# Designing a minibinder against a MarR family regulator

The target is a MarR family winged helix-turn-helix transcriptional regulator from Algihabitans.

Target sequence: MVSVPHSTAQLAESDIAFEALTGRDGIGAKLRDAHRAYNRLLQARLTEEGVTLGMWYFLCALWQEDGISQRELSRRVGTMEPTTVSALAHMERRGLVQRERDPMDQRRRVVRLTRQGKMLRGRLQPLQAQLEEPARLGLSDNEAAQFLHLLDRVTDGLEEGAATEAE

Starting binder, 68 residues in four helices: LKEAYYAFFGATPEDLEDDNTRRHVQAFEPFAARGLERFARARGRPPASPQERADFLQEVALLHMRLH

Computed backbone of the complex, before any changes:
């Protein structure tokens, strides 16, 4: 018996996700293009320290609060747990984190930064603010503040639209 | 396509010894291939440069981590 293709529901989810990545003009395309440009600059700076973009998201969460469970880390980063488990295994192999079984709950793994993971904070955590500095983007302070406000309004509008369609 | 996974997640071929990582990579490859097919369909062409391809596959990896 040959392998059976993925379920129709799984194929539909993938198709919807890919439509978001390949969309055309408009606000959605502008947001994607800006995010892509941002990530390119961020990745260039991360590479100087041997860090990948995938690792970056987990490091940021741990720099905010170390010693949290794998499940909580997944929730904060917005990833499925298999991704988190895989990413943490890579980071642990590289000496950036270590995982401990919670003695109070055997199904819970607690994630902590190593000394090396903590030392990266000083070099890398400021990158977001540095990349977003208005002058570097060709924006005045007032223009940057206005832009952030408009982005909030767009986000709110899209979230309200999604809630209405779910009804 | 494994190379895009490694570049984004910081993995190496040695990490495939872990069952979870191996399954995650195996799921990524067909997902990324479908993503490139959809890119070509939507744009009327494949990625025009190695950089455009890498940028797109990075976005696919971001989706992979959210979806599975």
């Amino acid at each position: 018996m040959v392998s059976v293709p993925h379920s129709t529901a799984q194929l539909a989810e993938s198709d919807i996700a890919f439509e978001a990545l390949t969309g055309r003009d408009g606000i959605g395309a502008k947001l994607r293009d800006a995010h892509r440009a941002y990530n390119r600059l961020l990745q260039a700076r991360l590479t100087e320290e041997g860090v990948t973009l995938g690792m970056w998201y987990f490091l940021c969460a741990l720099w905010q609060e170390d010693g949290i469970s794998q499940r909580e880390l997944s929730r904060r980063v917005g990833t499925m747990e298999p991704t988190t488990v895989s990413a943490l295994a890579h980071m642990e192999r590289r000496g950036l984190v270590q995982r401990e079984r919670d003695p109070m709950d055997q199904r819970r793994r607690v994630v902590r930064l190593t000394r090396q993971g903590k030392m990266l904070r000083g070099r890398l955590q400021p990158l977001q603010a540095q990349l977003e500095e208005p002058a570097r983007l060709g924006l005045s302070d007032n223009e940057a503040a206005q832009f952030l406000h408009l982005l909030d309004r767009v986000t709110d509008g899209l979230e309200e639209g999604a809630a209405t369609e779910a009804e | 396509l494994k190379e895009a996974y490694y570049a984004f997640f910081g993995a190496t071929p040695e990490d495939l010894e872990d069952d979870n990582t191996r399954r995650h990579v195996q799921a990524f490859e067909p997902f990324a291939a479908r993503g490139l097919e959809r890119f070509a369909r939507a744009r009327g062409r494949p990625p025009a440069s190695p950089q455009e391809r890498a940028d797109f596959l990075q976005e696919v990896a971001l989706l992979h981590m959210r979806l599975h």

The site is mostly helical. It includes the target's nonpolar A17, F18 and L21, a basic stretch with R32, R36 and R40, and surfaces around L53, T83 and H90. All structures and effects on binding here come from computation, not experiment.

Each step mutates the reference, meaning the best design so far, and is compared with it.

## Step 1: Positions 7, 31, 38 and 65

Under A to P at position 7, F to M at 31, R to M at 38 and M to L at 65, predicted affinity falls sharply. No reliable bound arrangement emerges. Proline may disrupt helix 1, and methionine cannot keep binder R38's salt bridges to target D15 and E19, but no cause is isolated. The starting design remains the reference.

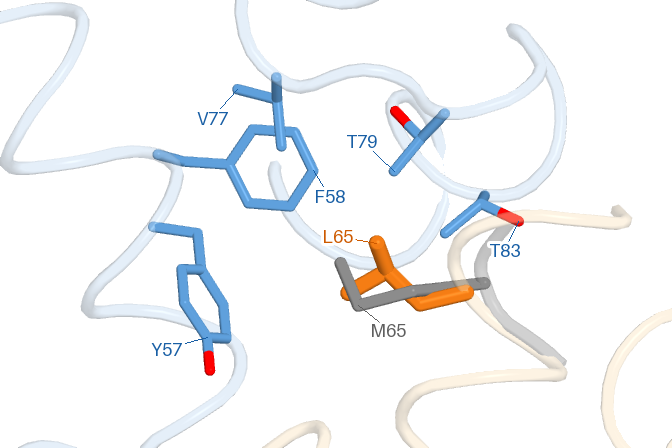
M to L at position 65 near target Y57, F58 and T83, with the old side chain gray, the new one orange and target residues blue. In every panel, a dashed line is a polar contact in that particular model; the description keeps to bonds found in a majority of the models.

## Step 2: Position 62

The predicted effect of L to W at position 62 on binding is neutral. Tryptophan keeps leucine's contact with target Y57 and also reaches H35, while binder D55 stops resting against target R36. There seems to be room for a larger group but little reward, and L62 stays.

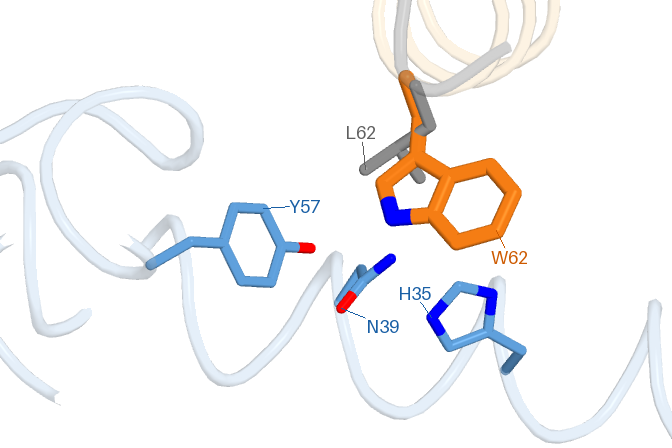
L to W at position 62, with target H35, N39 and Y57.

## Step 3: Positions 8, 15, 38 and 39

With F to I at position 8, D to E at 15, R to T at 38 and F to I at 39, the modelled interaction loses strength. The variant cannot be placed with confidence and is dropped. In the reference, binder F8 lies against target L53 and G54, and binder D15 pairs with target R93. Disturbing these, or binder R38's salt bridges, could contribute.

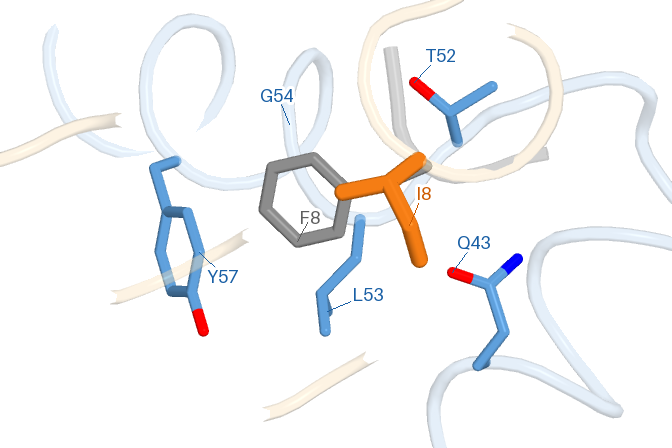
F to I at position 8, with target T52, L53 and G54.

## Step 4: Positions 24, 42, 59 and 68

Under H to Q at position 24, A to T at 42, E to D at 59 and H to F at 68, predicted affinity goes up. Binder T42 adds a hydrogen bond to target T22, and the shorter D59 keeps the salt bridge to target R36. Binder F68 reaches target H6 and Q10, while position 24 trades its hydrogen bond to target T83 for contact with P82. Credit cannot be divided, and all four mutations enter the reference.

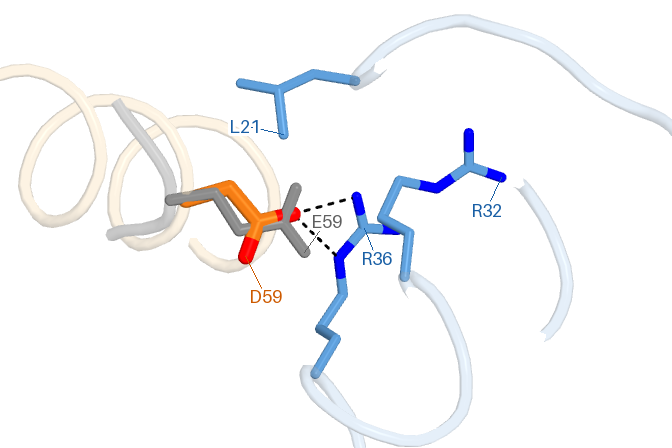
E to D at position 59, with target L21, R32 and R36.

## Step 5: Position 58

The computed effect of Q to R at position 58 is neutral. Arginine keeps contact with target L53 and exchanges a hydrogen bond to Q43 for contacts with N39 and R40. Repulsion from target R40 may offset the added contact. The reference keeps Q58.

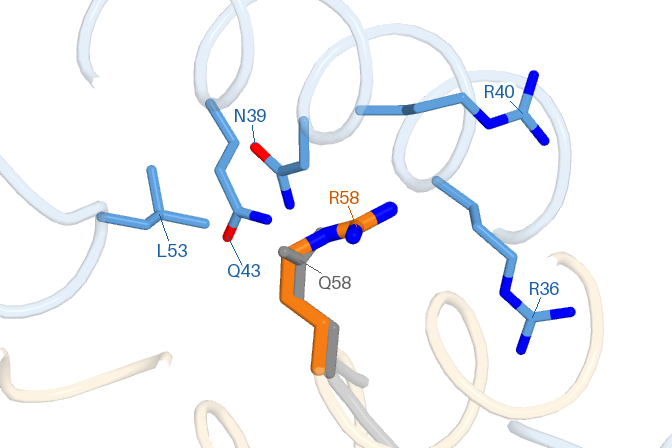
Q to R at position 58, with target N39, R40, Q43 and L53.

## Step 6: Positions 7, 8, 38 and 55

With A to V at position 7, F to R at 8, R to L at 38 and D to L at 55, the predicted interaction weakens greatly. There is no trustworthy complex to inspect. Plausible costs include putting a charge beside target L53 and removing binder D55's salt bridge to target R40. Nothing is carried forward.

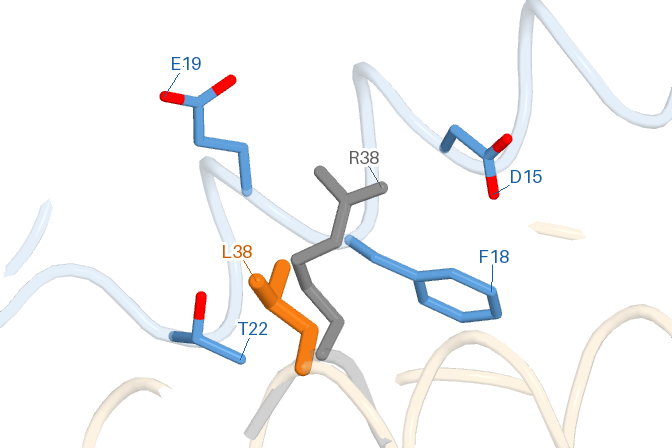
R to L at position 38, overlaid on the earlier design's pose, with target D15, F18 and E19.

## Step 7: Position 59

Under D to N at position 59, expected affinity goes down. Asparagine still touches target L21 but loses the salt bridge to R36. Because the two side chains are nearly the same size, charge is the likely explanation, although binder Y5 also loses its hydrogen bond to target H90. D59 stays.

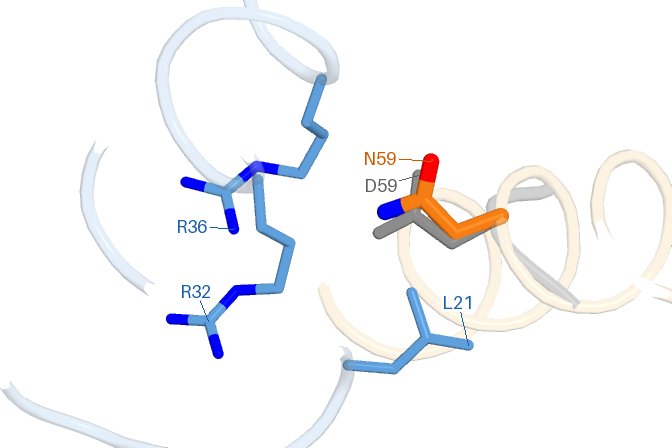
D to N at position 59, with target L21, R32 and R36.

## Step 8: Position 68

The effect of F to H at position 68 on predicted binding is neutral. Contacts with target H6 and Q10 disappear, while a backbone hydrogen bond with T83 persists. This reversal suggests that phenylalanine is not the main source of the gain in step 4. The reference retains F68.

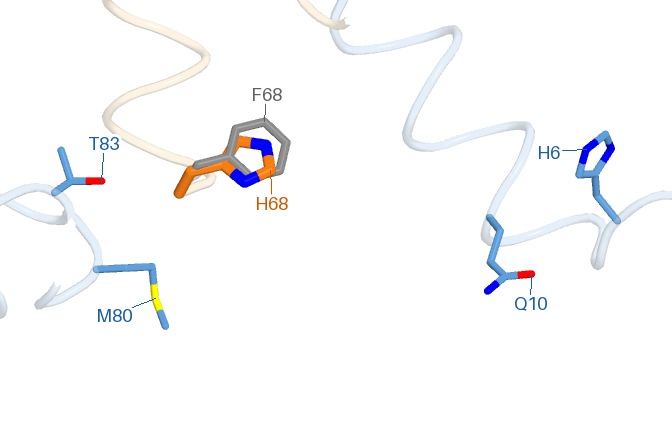
F to H at position 68, with target H6, Q10 and T83.

## Step 9: Position 43

With R to I at position 43, the modelled interaction keeps its strength. Isoleucine removes a positive charge near target R24 and R32, but it hardly reaches the surface and gives up arginine's hydrogen bond to the target T22 backbone. Other hydrogen bonds also go, so relief and loss may cancel. The reference is unchanged.

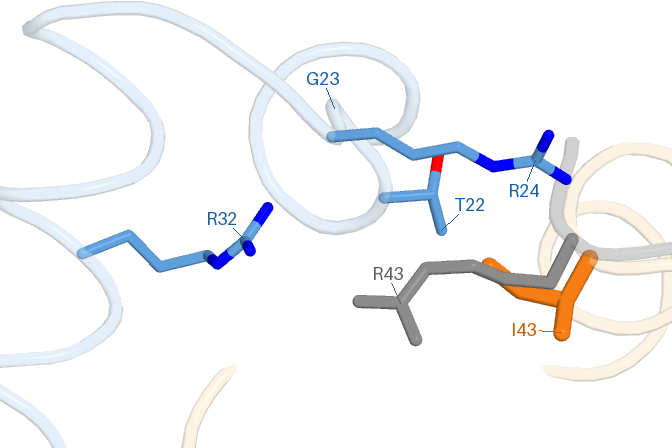
R to I at position 43, with target T22, R24 and R32.

## Step 10: Positions 7, 8, 34 and 63

Under A to I at position 7, F to V at 8, R to Q at 34 and L to E at 63, predicted affinity drops steeply. The variant finds no dependable placement and is set aside. In the reference, binder R34 pairs with target D15, and binder F8 and L63 make nonpolar contacts. Losing any of these could matter.

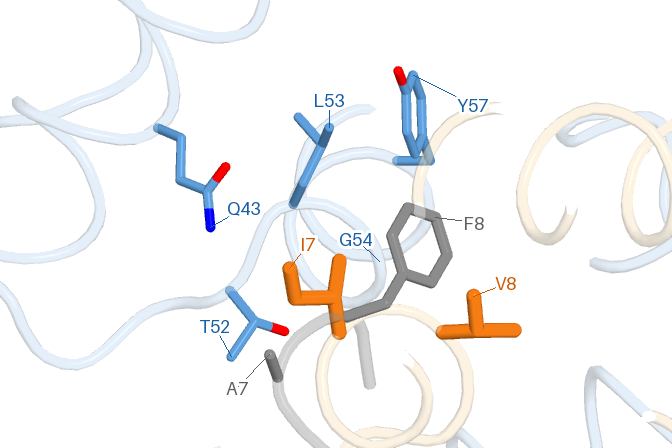
F to V at position 8 and A to I at 7, overlaid on the earlier design's pose, with target T52, L53 and G54.

## Step 11: Position 63

The effect of L to E at position 63 alone is a large reduction in predicted binding. Leucine sits against target A17 and F18, and with glutamate the binding arrangement becomes uncertain. Burying a carboxylate against nonpolar groups probably strips away its water without compensation. This mutation could suffice to explain step 10, though the others there may also be harmful. L63 stays.

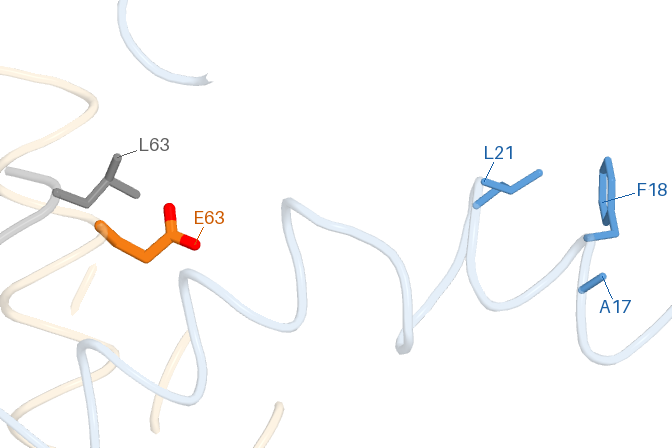
L to E at position 63, with target A17, F18 and L21.

## Step 12: Positions 13, 17, 35 and 58

With P to D at position 13, E to D at 17, G to A at 35 and Q to R at 58, the computed interaction gains strength. Binder positions 13 and 17 make no lasting target contact before or after. Binder A35 brings a methyl group against target F18 and may steady helix 3. Binder R58 meets target R40 and L53, but is neutral alone in step 5, so the gain may arise elsewhere or from the combination. All four join the reference.

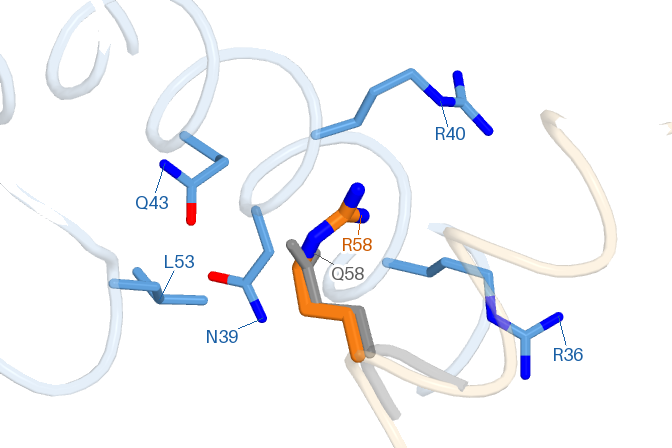
Q to R at position 58, with target R40, Q43 and L53.

## Step 13: Position 64

Under H to F at position 64, predicted affinity rises. Histidine's hydrogen bond to target H6 is lost, and phenylalanine only grazes T83, so local contacts do not explain the gain. Elsewhere, contacts both come and go, with binder M65 gaining a backbone hydrogen bond to target M80. F64 is carried forward.

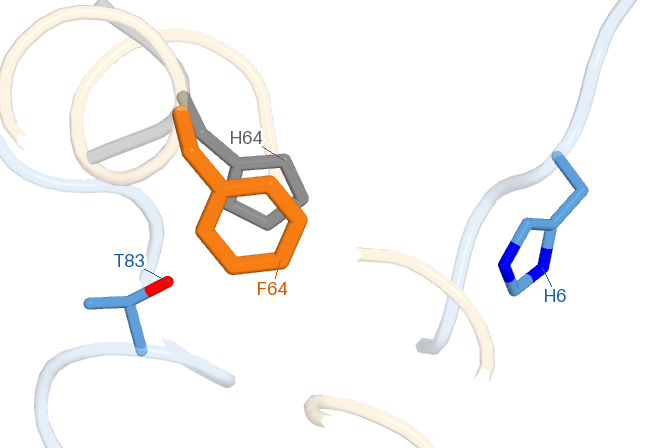
H to F at position 64, with target H6 and T83.

## Step 14: Positions 23, 24, 38 and 58

The combined effect of R to V at position 23, Q to L at 24, R to H at 38 and R to Y at 58 is a large reduction in modelled binding. In the current reference, binder Q24 and R58 hydrogen-bond to target T83 and Q43 respectively, and both bonds vanish. A new one from binder H38 to target E19 apparently cannot compensate. Position 23 remains off the interface, and the reference stands.

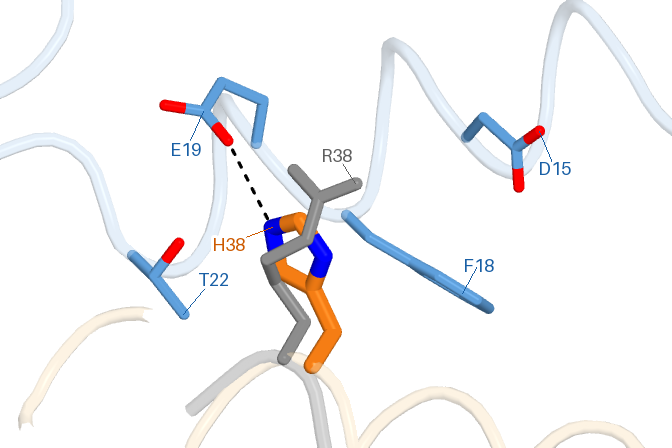
R to H at position 38, with target F18, E19 and T22.

## Step 15: Positions 24, 35, 42 and 58

With Q to H at position 24, A to G at 35, T to E at 42 and R to Q at 58, the predicted interaction loses much of its strength. No convincing complex results. Three mutations restore starting residues, which casts suspicion on glutamate replacing the threonine that bonds to target T22. It is not tested alone, however. None is kept.

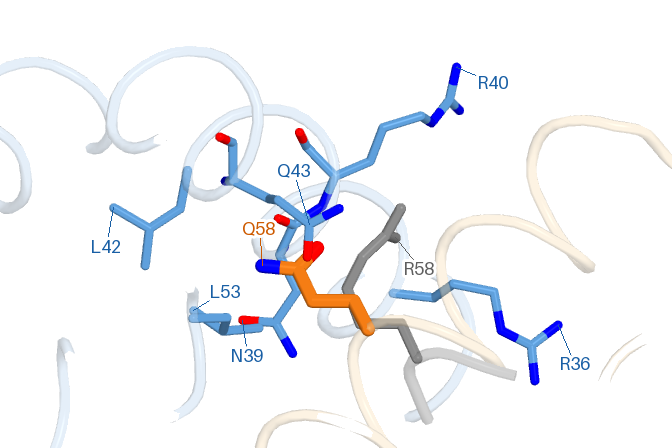
R to Q at position 58, overlaid on the earlier design's pose, with target R40, Q43 and L53.

## Step 16: Position 55

Under D to Y at position 55, computed affinity goes down. Tyrosine leans against target R40 but loses aspartate's salt bridge to it, along with the contact to R36. As in step 7, this basic stretch seems to prefer a negative charge. D55 stays.

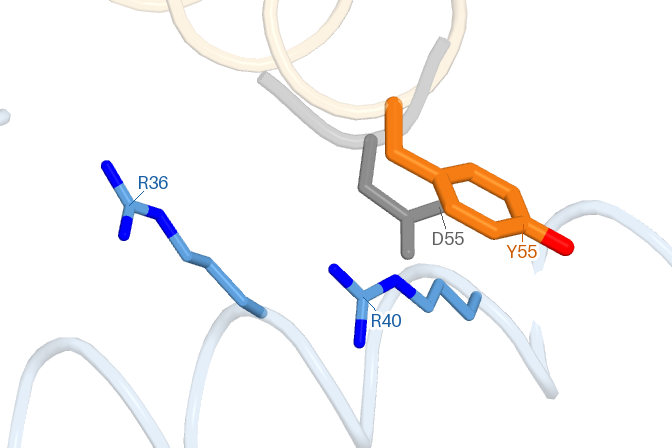
D to Y at position 55, with target R36 and R40.

## Step 17: Position 43

The predicted effect of R to Y at position 43 is an improvement. A positive charge near target R32 and R36 is removed, tyrosine settles against target T22, and binder T42 gains a backbone hydrogen bond with target R24. Isoleucine also removes the charge in step 9, without benefit, so reaching the surface probably matters too, although the references differ. Y43 enters the reference.

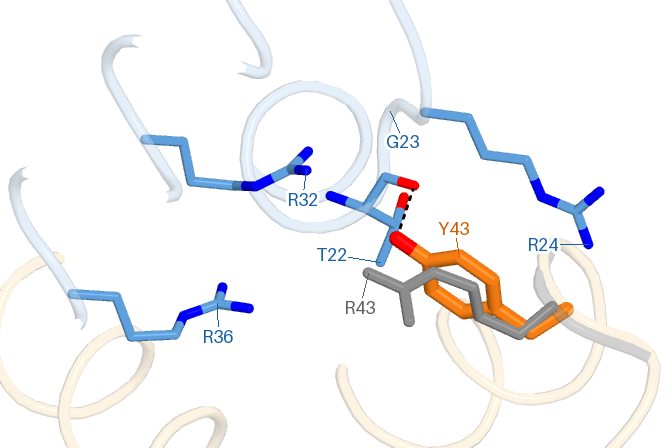
R to Y at position 43, with target T22, R24, R32 and R36.

## Step 18: Position 9

With F to V at position 9, the modelled interaction becomes far weaker. Phenylalanine rests on target T83, whereas valine only brushes T52, M55 and H90. The smaller, branched side chain may leave a gap and suit helix 1 less well. F9 stays.

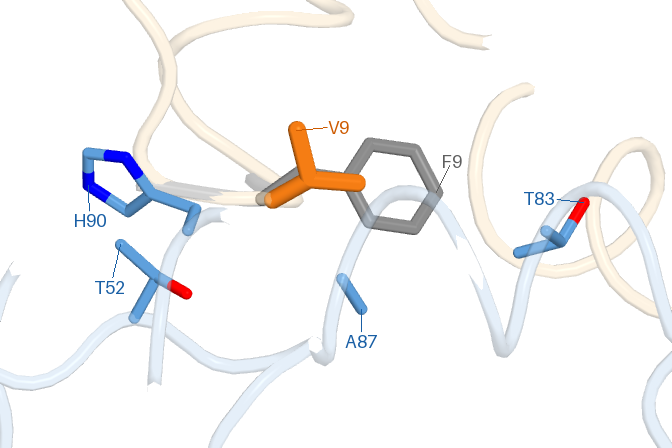
F to V at position 9, with target T52, T83, A87 and H90.

## Step 19: Position 58

Under R to A at position 58, predicted affinity falls sharply. Arginine lies along target N39, R40, Q43 and L53 and hydrogen-bonds to Q43, while alanine maintains none of these contacts. Since glutamine matches arginine in step 5, reach and hydrogen bonding probably matter more than positive charge. R58 stays.

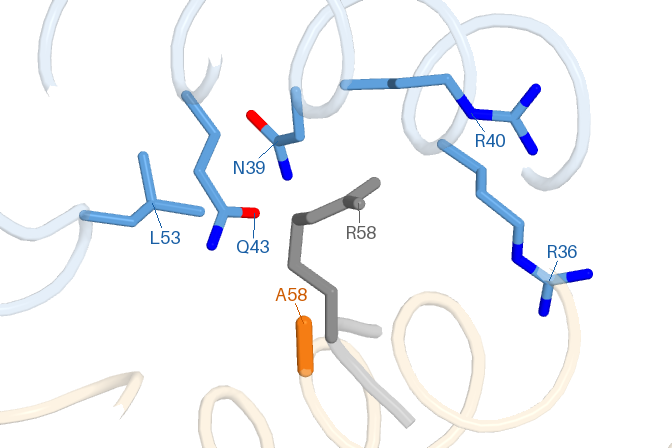
R to A at position 58, with target N39, R40, Q43 and L53.

## What this target wants from a binder

The best design is the reference from step 17, which carries the mutations of steps 4, 12, 13 and 17. It is predicted to bind far better than the start, through a confidently modelled interface.

Final sequence: LKEAYYAFFGATDEDLDDDNTRRQVQAFEPFAARALERFARTYGRPPASPQERADFLRDVALLFMRLF

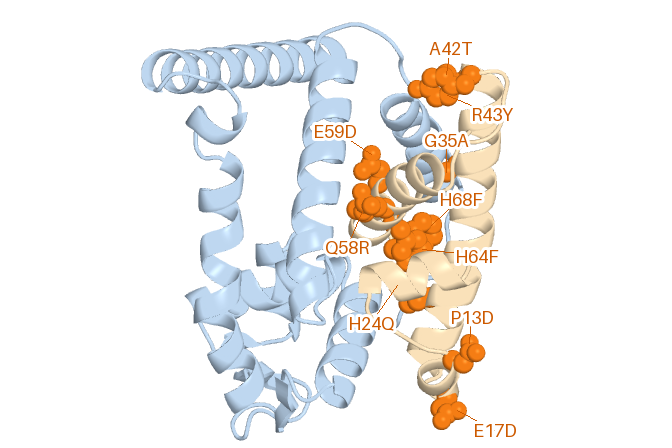
The whole final complex, with the target pale blue, the binder pale orange and side chains that differ from the start as orange spheres.

The clearest evidence comes from single mutations. The predictions favor a nonpolar side chain at binder position 63 against target A17 and F18, a large one such as phenylalanine at 9, and a long polar one at 58 near target Q43. They favor acids at 55 and 59, facing target R40 and R36. They also prefer tyrosine at 43 beside target T22 and, for unclear reasons, phenylalanine at 64.

Binder F8, F31, R34, R38, T42 and M65 also line the interface, but they change only in groups, so their individual importance is uncertain. Positions 62 and 68 each tolerate the alternative tried.

The predictions argue against placing a charge on the nonpolar patch at position 63, neutralizing the acids that face the target's arginines, and shortening the side chains at 9 and 58 until they no longer reach their partners.